A binder at this site faces two kinds of chemistry at once: it must cover exposed hydrophobic side chains on a set of strands while accommodating the charged residues and backbone hydrogen-bonding groups of the loops around them. The target is an OB-fold nucleic acid binding domain-containing protein from Flavobacteriaceae, and the binder is an antibody Fv. All structures and outcomes here come from computational predictions assessed at the interface, not from measurements.

Target sequence: MEAKPEVYLNAETLISHFKNKDENFLEAEKIVSIEGTIKEINSLNNRMTILLEGGVDESACVICDMQTDQTKGLKKFKPKDTIRLKGVFKGFLKDAIFLNCVISQRKINE

Starting design: VH: EVQLQQSGPELVRPGASMKISCKASGYTSDLYYMNWVKQSHGKNLEWIGLILPIIDFVSYNQKFKGKATLTVDKSSSTAYMELLSLTSEDSAVYYCARNDSEGSGTYRMEYWGQGTTLTVSS VL: QAVVTQESALTTSPGETVTLTCRSSTGAITTSDYVNWVQEKPDHLFTGLIGGTSNRVPGVPARFSGSLIGDKAALTITGAQTEDEAIYFCALFSLKNNVFGGGTKLTVL

Folding the sequences together gives this model.
Amino acid sequence: MEAKPEVYLNAETLISHFKNKDENFLEAEKIVSIEGTIKEINSLNNRMTILLEGGVDESACVICDMQTDQTKGLKKFKPKDTIRLKGVFKGFLKDAIFLNCVISQRKINE
Amino acid sequence: EVQLQQSGPELVRPGASMKISCKASGYTSDLYYMNWVKQSHGKNLEWIGLILPIIDFVSYNQKFKGKATLTVDKSSSTAYMELLSLTSEDSAVYYCARNDSEGSGTYRMEYWGQGTTLTVSS
Amino acid sequence: QAVVTQESALTTSPGETVTLTCRSSTGAITTSDYVNWVQEKPDHLFTGLIGGTSNRVPGVPARFSGSLIGDKAALTITGAQTEDEAIYFCALFSLKNNVFGGGTKLTVL
């Protein structure tokens, strides 16, 4: 994932816009830098998925499918940590979906 | 409009495994949830789990972890649920139910399969 | 884990308005529960009606509406018809577990 982000967002802000039916807020296929609080880290068959908290609506989240070369960098993260990811926005149903995500190297903190 | 066709009824022995299929036809999207639901005694519904095929993300009801395995063959638009180590308690009607309301911001179980009756007998 | 309670049975007449309710043991139902209403007709014919509290599935008749009333979720059928005789399930899709109610048998006489 070498492309420069087109948009910088917070996970809670993104979910809030979808909840308020702000359909034109973000178009599919945009490359986004998304920051949020880790709700859950899923690992299945060498496939890592990061769920970011969606704010007030606890049942909606940002689901991030990580590139396979990110597994090592993710080992230092746990639920409740803040993380910044870069990925391709695919759309939403209840949750917002991002593909091909990588950890951002800019000032990621706990 | 999406239509879901499930595999036919099964009669199996205790201890066996079996796989139920759910094939989607009509207009389909890559961004959808496929849910699986158990109906016992012709009334009680239990949510088994869902799969989000675009990223192979699966979420299970804790009661069904280790009992059910959810997969999708994207090339054939077919979802599968495998049930393991069958007992008489697994005798029920099983449904797939699909939510592919992209852009909706919500969760709707819009399309349901016709159900698959599983009978586990000695 | 939530226990979701519905009326076991209700009777109405053609043309009448009837409201089915759905209550959670864990507290007030909110929009974060993404309440679904599903209709079951003989033989195991399931149809989605409402999701996300009030979002009607395309093609479902406008007489079906979903809402929150006090602490409960509600399915209202405005001008019930004989073909509405069915079993109606509510379901919550919340943070931890997805839970169906026990179902309401609606009779239209």

Numbering runs sequentially along each chain. Antibody residues are marked heavy or light, and unmarked ones belong to the target. At the start, CDR-H1 and CDR-H2 cover Leu51, Ile63, Leu93 and Ile97, CDR-H3 pairs its backbone with that of Phe92 to Lys94, and the light chain meets the loop from Asp57 to Ser59. Each candidate is built on, and compared with, the best design so far.

Q: What does tyrosine in place of heavy Glu102, in CDR-H3, do?

A: The candidate ranks far worse. Glutamate only grazes Lys90, Phe92 and Leu93, and tyrosine finds no lasting partner. Heavy Tyr33, Gly105 and Thr106 each lose a hydrogen bond to the target backbone, suggesting that the ring disturbs the loop's fit.

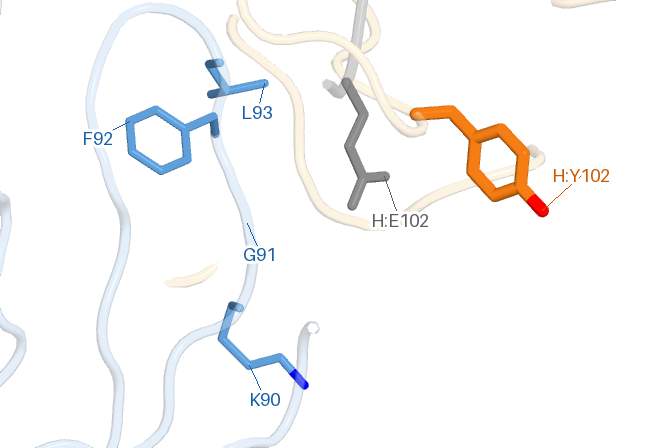
Tyrosine (new side chain, orange) in place of heavy Glu102 (old, gray), with target Lys90 to Leu93 (blue). Dashes in these pictures mark polar contacts in a single prediction; the discussion ignores those that don't recur across predictions.

Q: What about asparagine in place of heavy Asp100, also in CDR-H3?

A: The ranking hardly moves, and the mutation is not kept. Aspartate merely brushes Leu93, and asparagine holds no contact. Elsewhere, the light chain trades hydrogen bonds to Asp57 for others to Lys19 and Glu58, perhaps an even exchange.

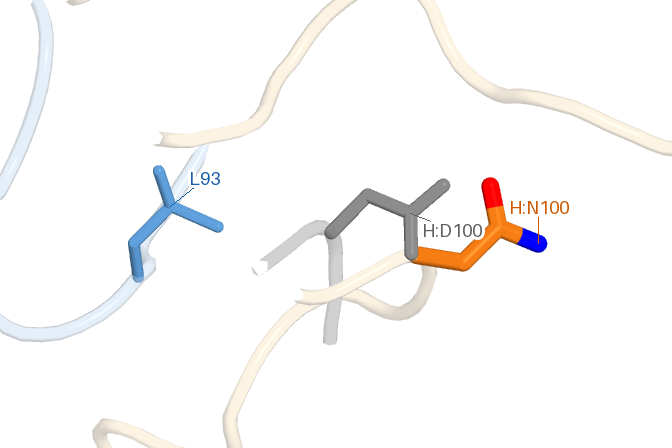
Asparagine in place of heavy Asp100, with target Leu93.

Q: How do valines in place of heavy Asp100 and Ser104 (CDR-H3) fare with glutamate in place of light Thr31 (CDR-L1)?

A: The modelled interaction gets much weaker. Heavy Val104 reaches Phe18, Lys21 and Glu23, but the other new residues engage nothing consistently, and hydrogen bonds to the Lys94 and Asp95 backbone disappear. No single mutation can be blamed.

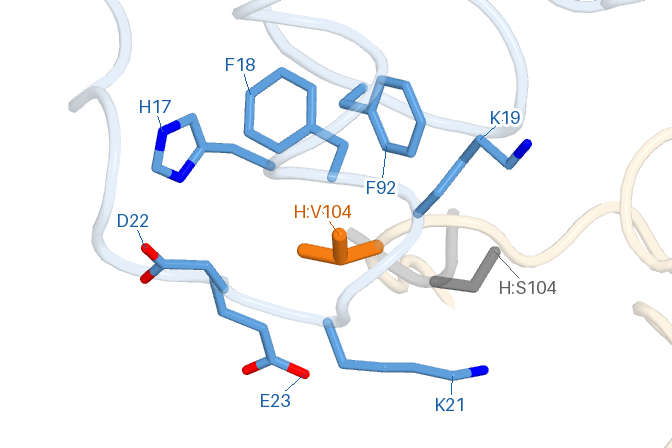
Valine in place of heavy Ser104, with target Phe18, Lys21 and Glu23.

Q: What follows from leucine in place of heavy Thr106, in CDR-H3?

A: It is predicted to diminish binding sharply. Threonine's backbone pairs with Leu93 and Lys94, whereas leucine just skims Leu93, and heavy Gly103 loses its bond to Phe92. The side chain may help shape the backbone that makes these bonds.

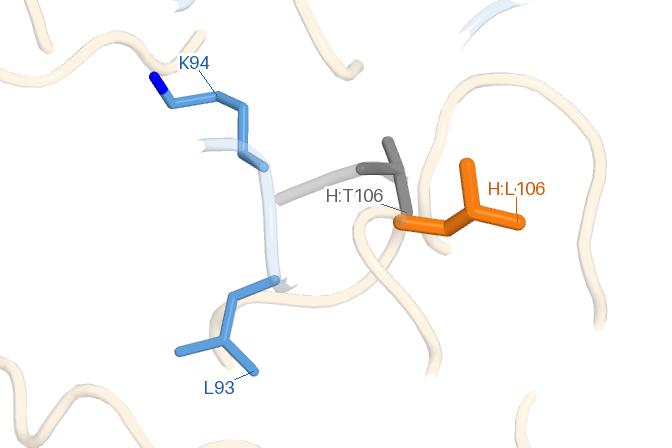
Leucine in place of heavy Thr106, with target Leu93 and Lys94.

Q: And histidine in place of light Ser94, in CDR-L3?

A: This ranks worse. Histidine rests against Ser59, which serine scarcely reaches, and light Lys96 gains a salt bridge with Glu40. Lost hydrogen bonds to Ser59, Lys94 and Asp95 apparently outweigh those gains.

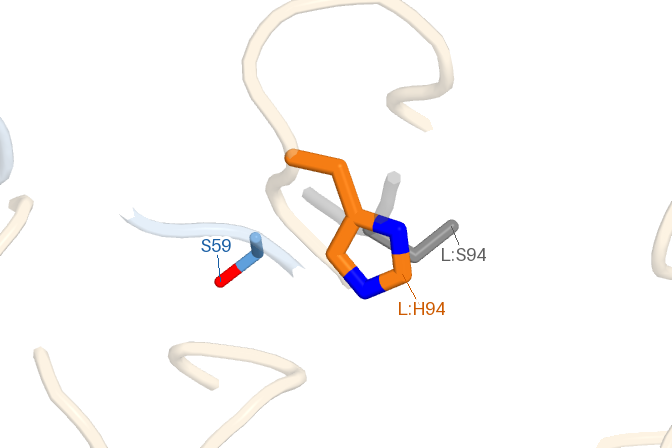
Histidine in place of light Ser94, with target Ser59.

Q: What happens with tryptophan in place of heavy Tyr33, in CDR-H1?

A: It ranks far worse. Tyrosine lies against Leu93 and hydrogen-bonds to both the side chain and backbone of Asp95. Tryptophan is bulkier and lacks the hydroxyl, a plausible cause, though the candidate cannot be placed reliably on the target.

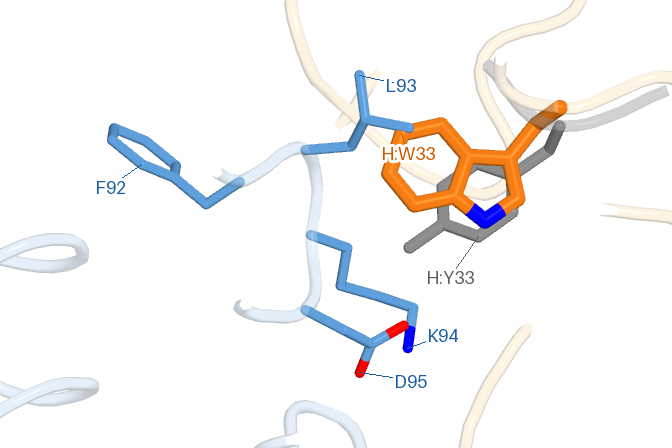
Tryptophan in place of heavy Tyr33, overlaid on the earlier pose, with target Phe92 to Asp95.

Q: What of valine in place of heavy Tyr33, isoleucine in place of heavy Ser101 (CDR-H3) and threonine in place of light Ser94?

A: Together they rank far worse. No dependable binding arrangement emerges. Both serines make only marginal contact, so removing tyrosine's ring and hydroxyl is the natural suspect, but its effect is not isolated.

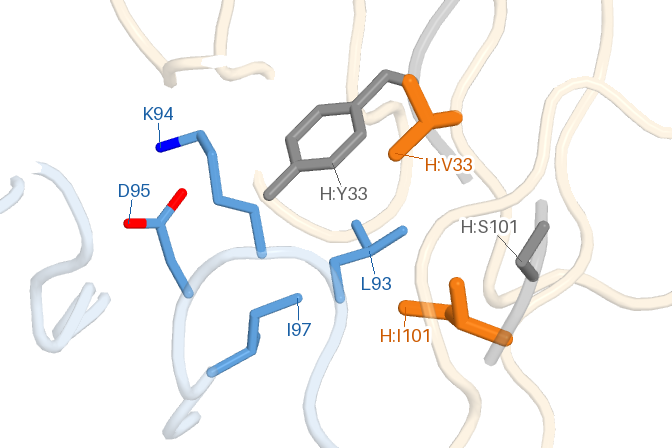
Valine in place of heavy Tyr33 and isoleucine in place of heavy Ser101, with target Leu93, Asp95 and Ile97.

Q: What does glutamate in place of heavy Asp56, in CDR-H2, do?

A: It is predicted to boost binding, and this becomes the best design so far. Aspartate grazes Arg47, while glutamate grazes both Arg47 and Asn45. Nearby, heavy Phe57 gains Thr49 as heavy Ile55 leaves Ile63. The longer acid may approach arginine's positive charge more easily, but these contacts do not settle the cause.

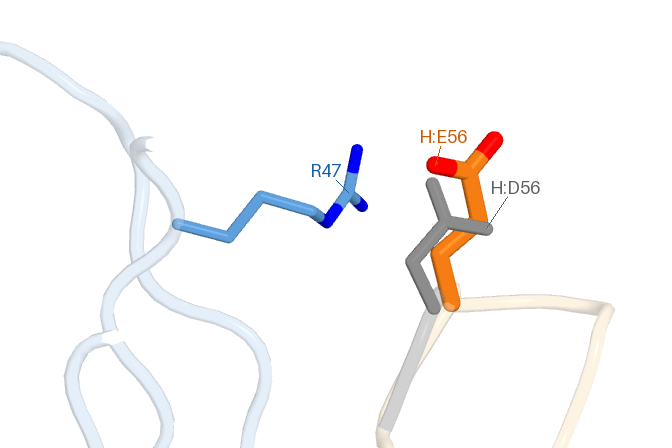
Glutamate in place of heavy Asp56, with target Arg47.

Q: How does arginine in place of heavy Gly105, in CDR-H3, fare?

A: The modelled interaction gets weaker. Arginine lies against Phe18, Glu23 and Phe92, but glycine's backbone bond to Leu93 goes, as do bonds to the Lys94 and Asp95 backbone. The loop may need glycine's conformational freedom.

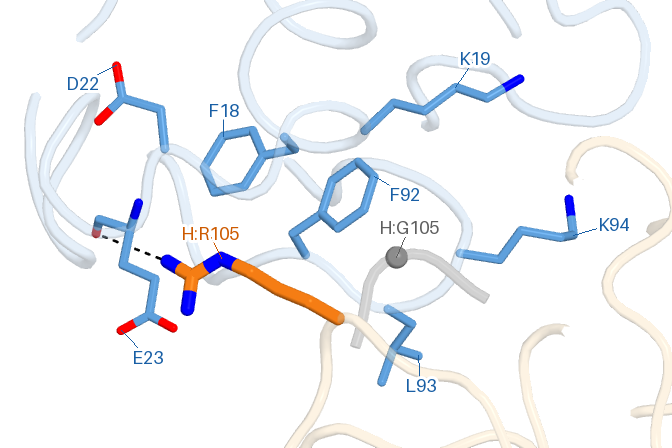
Arginine in place of heavy Gly105, with target Phe18, Glu23, Phe92 and Leu93.

Q: What about alanine in place of heavy Gly105, valine in place of heavy Tyr107 (CDR-H3) and lysine in place of light Ser32 (CDR-L1)?

A: The combination ranks worse. Valine retains tyrosine's contact with Lys94, and lysine stretches along Val56 to Ser59, though hydrogen bonds to Asp57 are lost. Alanine touches Phe92, but the loop's backbone pairing with Phe92 and Leu93 breaks, which may be the greater cost.

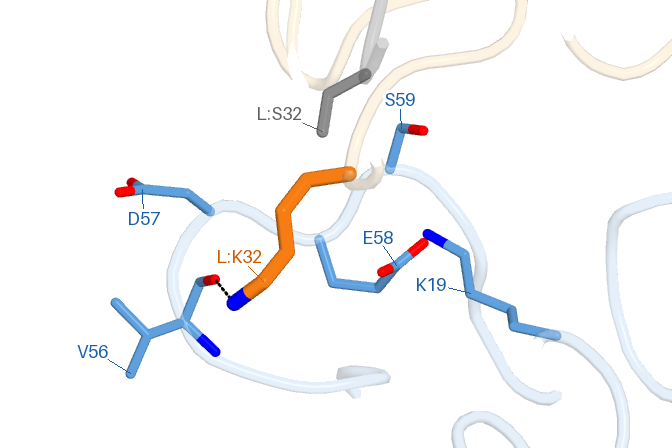
Lysine in place of light Ser32, with target Lys19 and Val56 to Ser59.

Q: What comes of phenylalanine in place of heavy Ser104, tryptophan in place of heavy Gly105 and aspartate in place of light Tyr34 (CDR-L1)?

A: Predicted binding diminishes greatly. Phenylalanine meets Lys21 and Glu23, and tryptophan covers a patch including Ile15, Phe18 and Phe92, yet backbone pairing with Phe92 to Lys94 is lost. Aspartate also forfeits tyrosine's packing and its hydrogen bonds to Lys19 and Asp57. Either loss could be responsible.

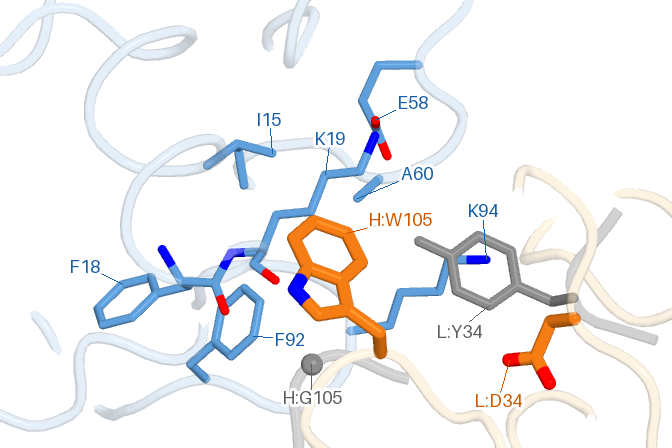
Tryptophan in place of heavy Gly105 and aspartate in place of light Tyr34, with target Phe18, Lys19, Phe92 and Lys94.

Q: And isoleucine in place of heavy Asp30 (CDR-H1), proline in place of heavy Glu56 and glycine in place of heavy Ser104?

A: This candidate ranks far worse. Its position on the target is uncertain, and the replaced residues make only glancing contacts, which explain little. Rigid proline or flexible glycine might alter the loops' shapes.

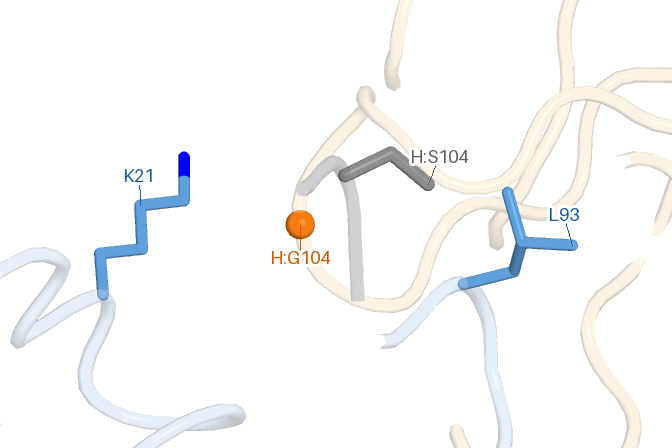
Glycine in place of heavy Ser104, overlaid on the earlier pose, with target Lys21 and Leu93.

Q: What happens with aspartate in place of heavy Thr106?

A: It is predicted to diminish binding. A salt bridge with Lys21 replaces the backbone bond to Lys94, and heavy Leu31 leaves Phe92. As with leucine here, the new side chain may seat the loop less well than threonine.

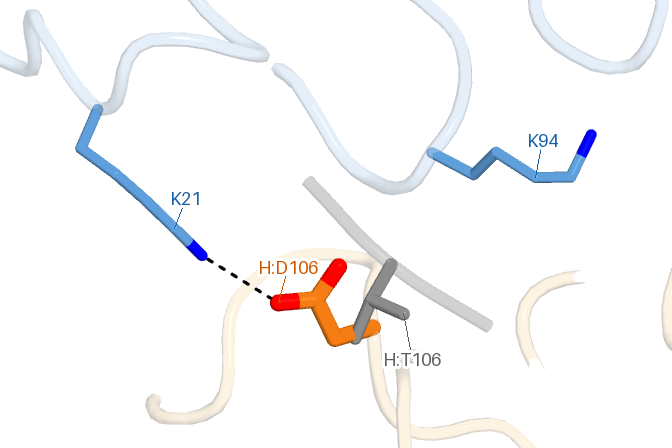
Aspartate in place of heavy Thr106, with target Lys21 and Lys94.

Q: How do serine in place of heavy Asn99 (CDR-H3), leucine in place of heavy Tyr107 and lysine in place of light Ser32 fare?

A: Predicted binding is essentially unchanged, and none is kept. Serine, like asparagine, only brushes Leu93, and leucine preserves the contact with Lys94. Lysine bonds to the Val56 backbone and light Tyr34 to Glu58, perhaps offsetting lost bonds to Asp57 and Lys19.

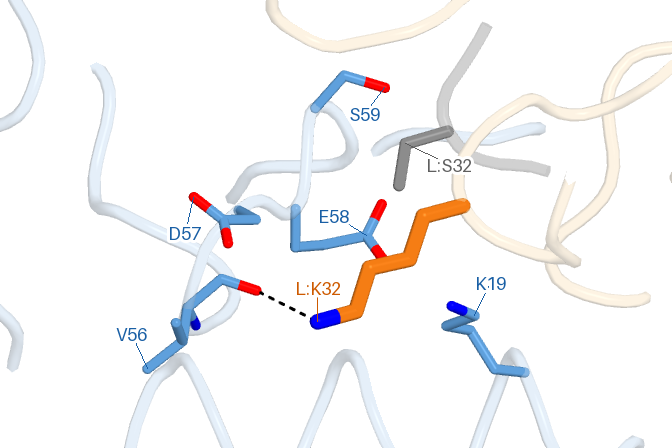
Lysine in place of light Ser32, with target Val56 to Ser59.

Q: What about histidine in place of light Asp33 (CDR-L1), with tyrosine in place of light Ser94 and phenylalanine in place of light Leu95 (CDR-L3)?

A: The modelled interaction gets stronger, and all three join heavy Glu56 in the best design so far. Phenylalanine keeps leucine's backbone bond to Ser59, adds one to Lys94, and nestles among Lys39, Glu40, Leu51 and Cys61. Tyrosine covers Glu58 and Ser59 and hydrogen-bonds to Glu58. Histidine, like the aspartate, has no stable contact. The added aromatic packing plausibly outweighs the lost bond from heavy Thr106 to Lys94, although no mutation is tested alone.

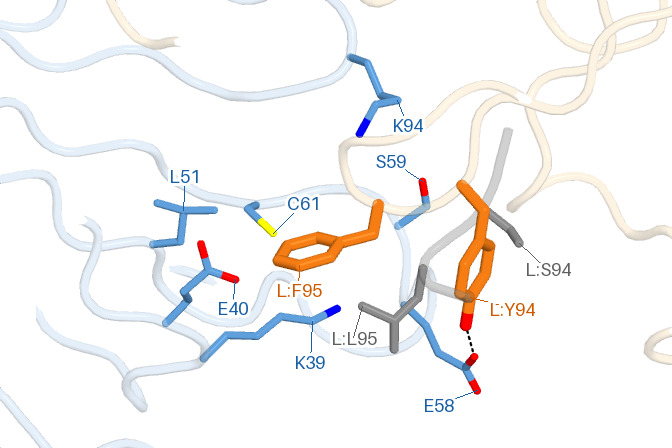
Phenylalanine in place of light Leu95 and tyrosine in place of light Ser94, with target Glu40, Leu51, Glu58 and Cys61.

Q: What follows from isoleucine in place of heavy Leu31 (CDR-H1), valine in place of heavy Gly105 and leucine in place of light Phe95?

A: The candidate ranks far worse. Isoleucine gains Lys90 but gives up Gly91 and Ile97, and valine presses on Phe92 where glycine now sits loosely. Light Leu95 returns to Glu58, leaving the patch that the ring covers. Lost hydrophobic packing is a likely cause, with each mutation's share unknown.

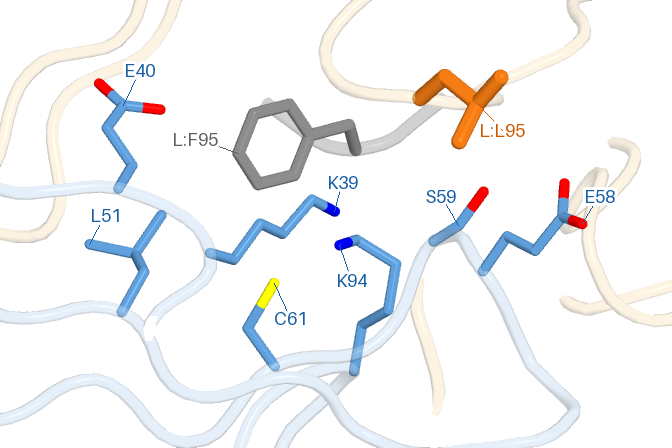
Leucine in place of light Phe95, with target Glu40, Leu51, Glu58 and Cys61.

Q: What does asparagine in place of heavy Phe57, in CDR-H2, do?

A: The modelled interaction gets much weaker. Phenylalanine spans Thr49, Leu51 and Ile63, while asparagine scarcely reaches Thr49. Heavy Ile55 also loses Ile63 and Ile97, and heavy Tyr33 its bond to the Asp95 backbone. A small polar amide seems poorly suited to this largely hydrophobic surface.

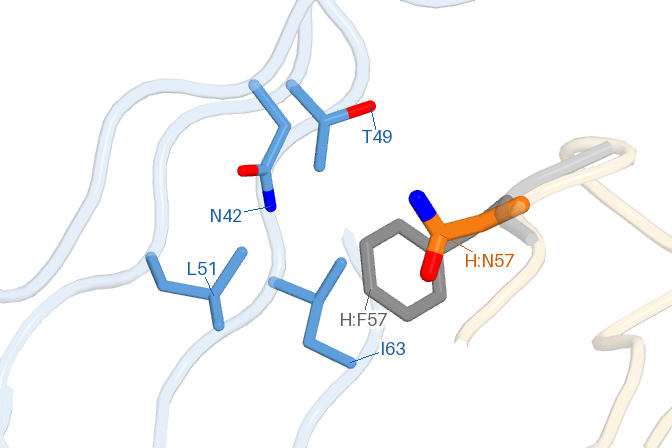
Asparagine in place of heavy Phe57, with target Thr49, Leu51 and Ile63.

The best design overall carries heavy Glu56 with light His33, Tyr94 and Phe95. It ranks better than the start, and its interface is predicted with confidence.

Final design: VH: EVQLQQSGPELVRPGASMKISCKASGYTSDLYYMNWVKQSHGKNLEWIGLILPIIEFVSYNQKFKGKATLTVDKSSSTAYMELLSLTSEDSAVYYCARNDSEGSGTYRMEYWGQGTTLTVSS VL: QAVVTQESALTTSPGETVTLTCRSSTGAITTSHYVNWVQEKPDHLFTGLIGGTSNRVPGVPARFSGSLIGDKAALTITGAQTEDEAIYFCALFYFKNNVFGGGTKLTVL

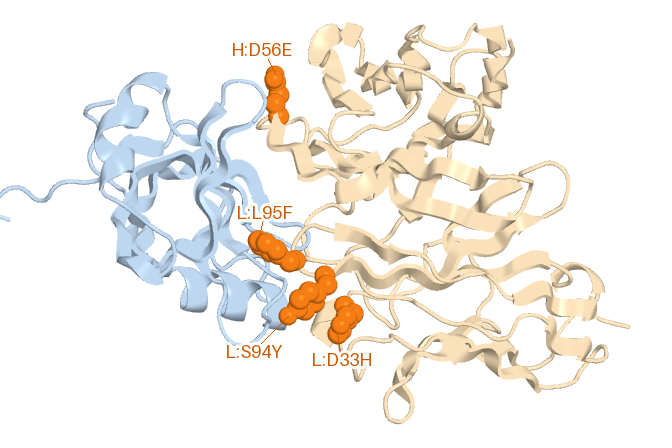
The final complex, with the target pale blue, the binder pale orange and side chains that differ from the start as orange spheres.

Against this target, the predictions favor hydrophobic side chains over the strands: heavy Leu31, Leu52, Ile55 and Phe57 together cover Leu51, Ile63, Ile97 and Leu99. They favor tyrosines where packing and hydrogen bonding can be combined, with heavy Tyr33 at Asp95 and light Tyr34 at Lys19 and Asp57. They also prefer glutamate at heavy 56, beside Arg47, and the combination that includes aromatic rings at light 94 and 95.

In CDR-H3, the predictions favor keeping heavy Glu102, Gly105 and Thr106. The changes to avoid are extra bulk in that loop, a small polar residue at heavy 57, and anything that pulls heavy Tyr33 from the Asp95 backbone. Every candidate that loses that hydrogen bond ranks worse, even when it gains packing or a salt bridge elsewhere.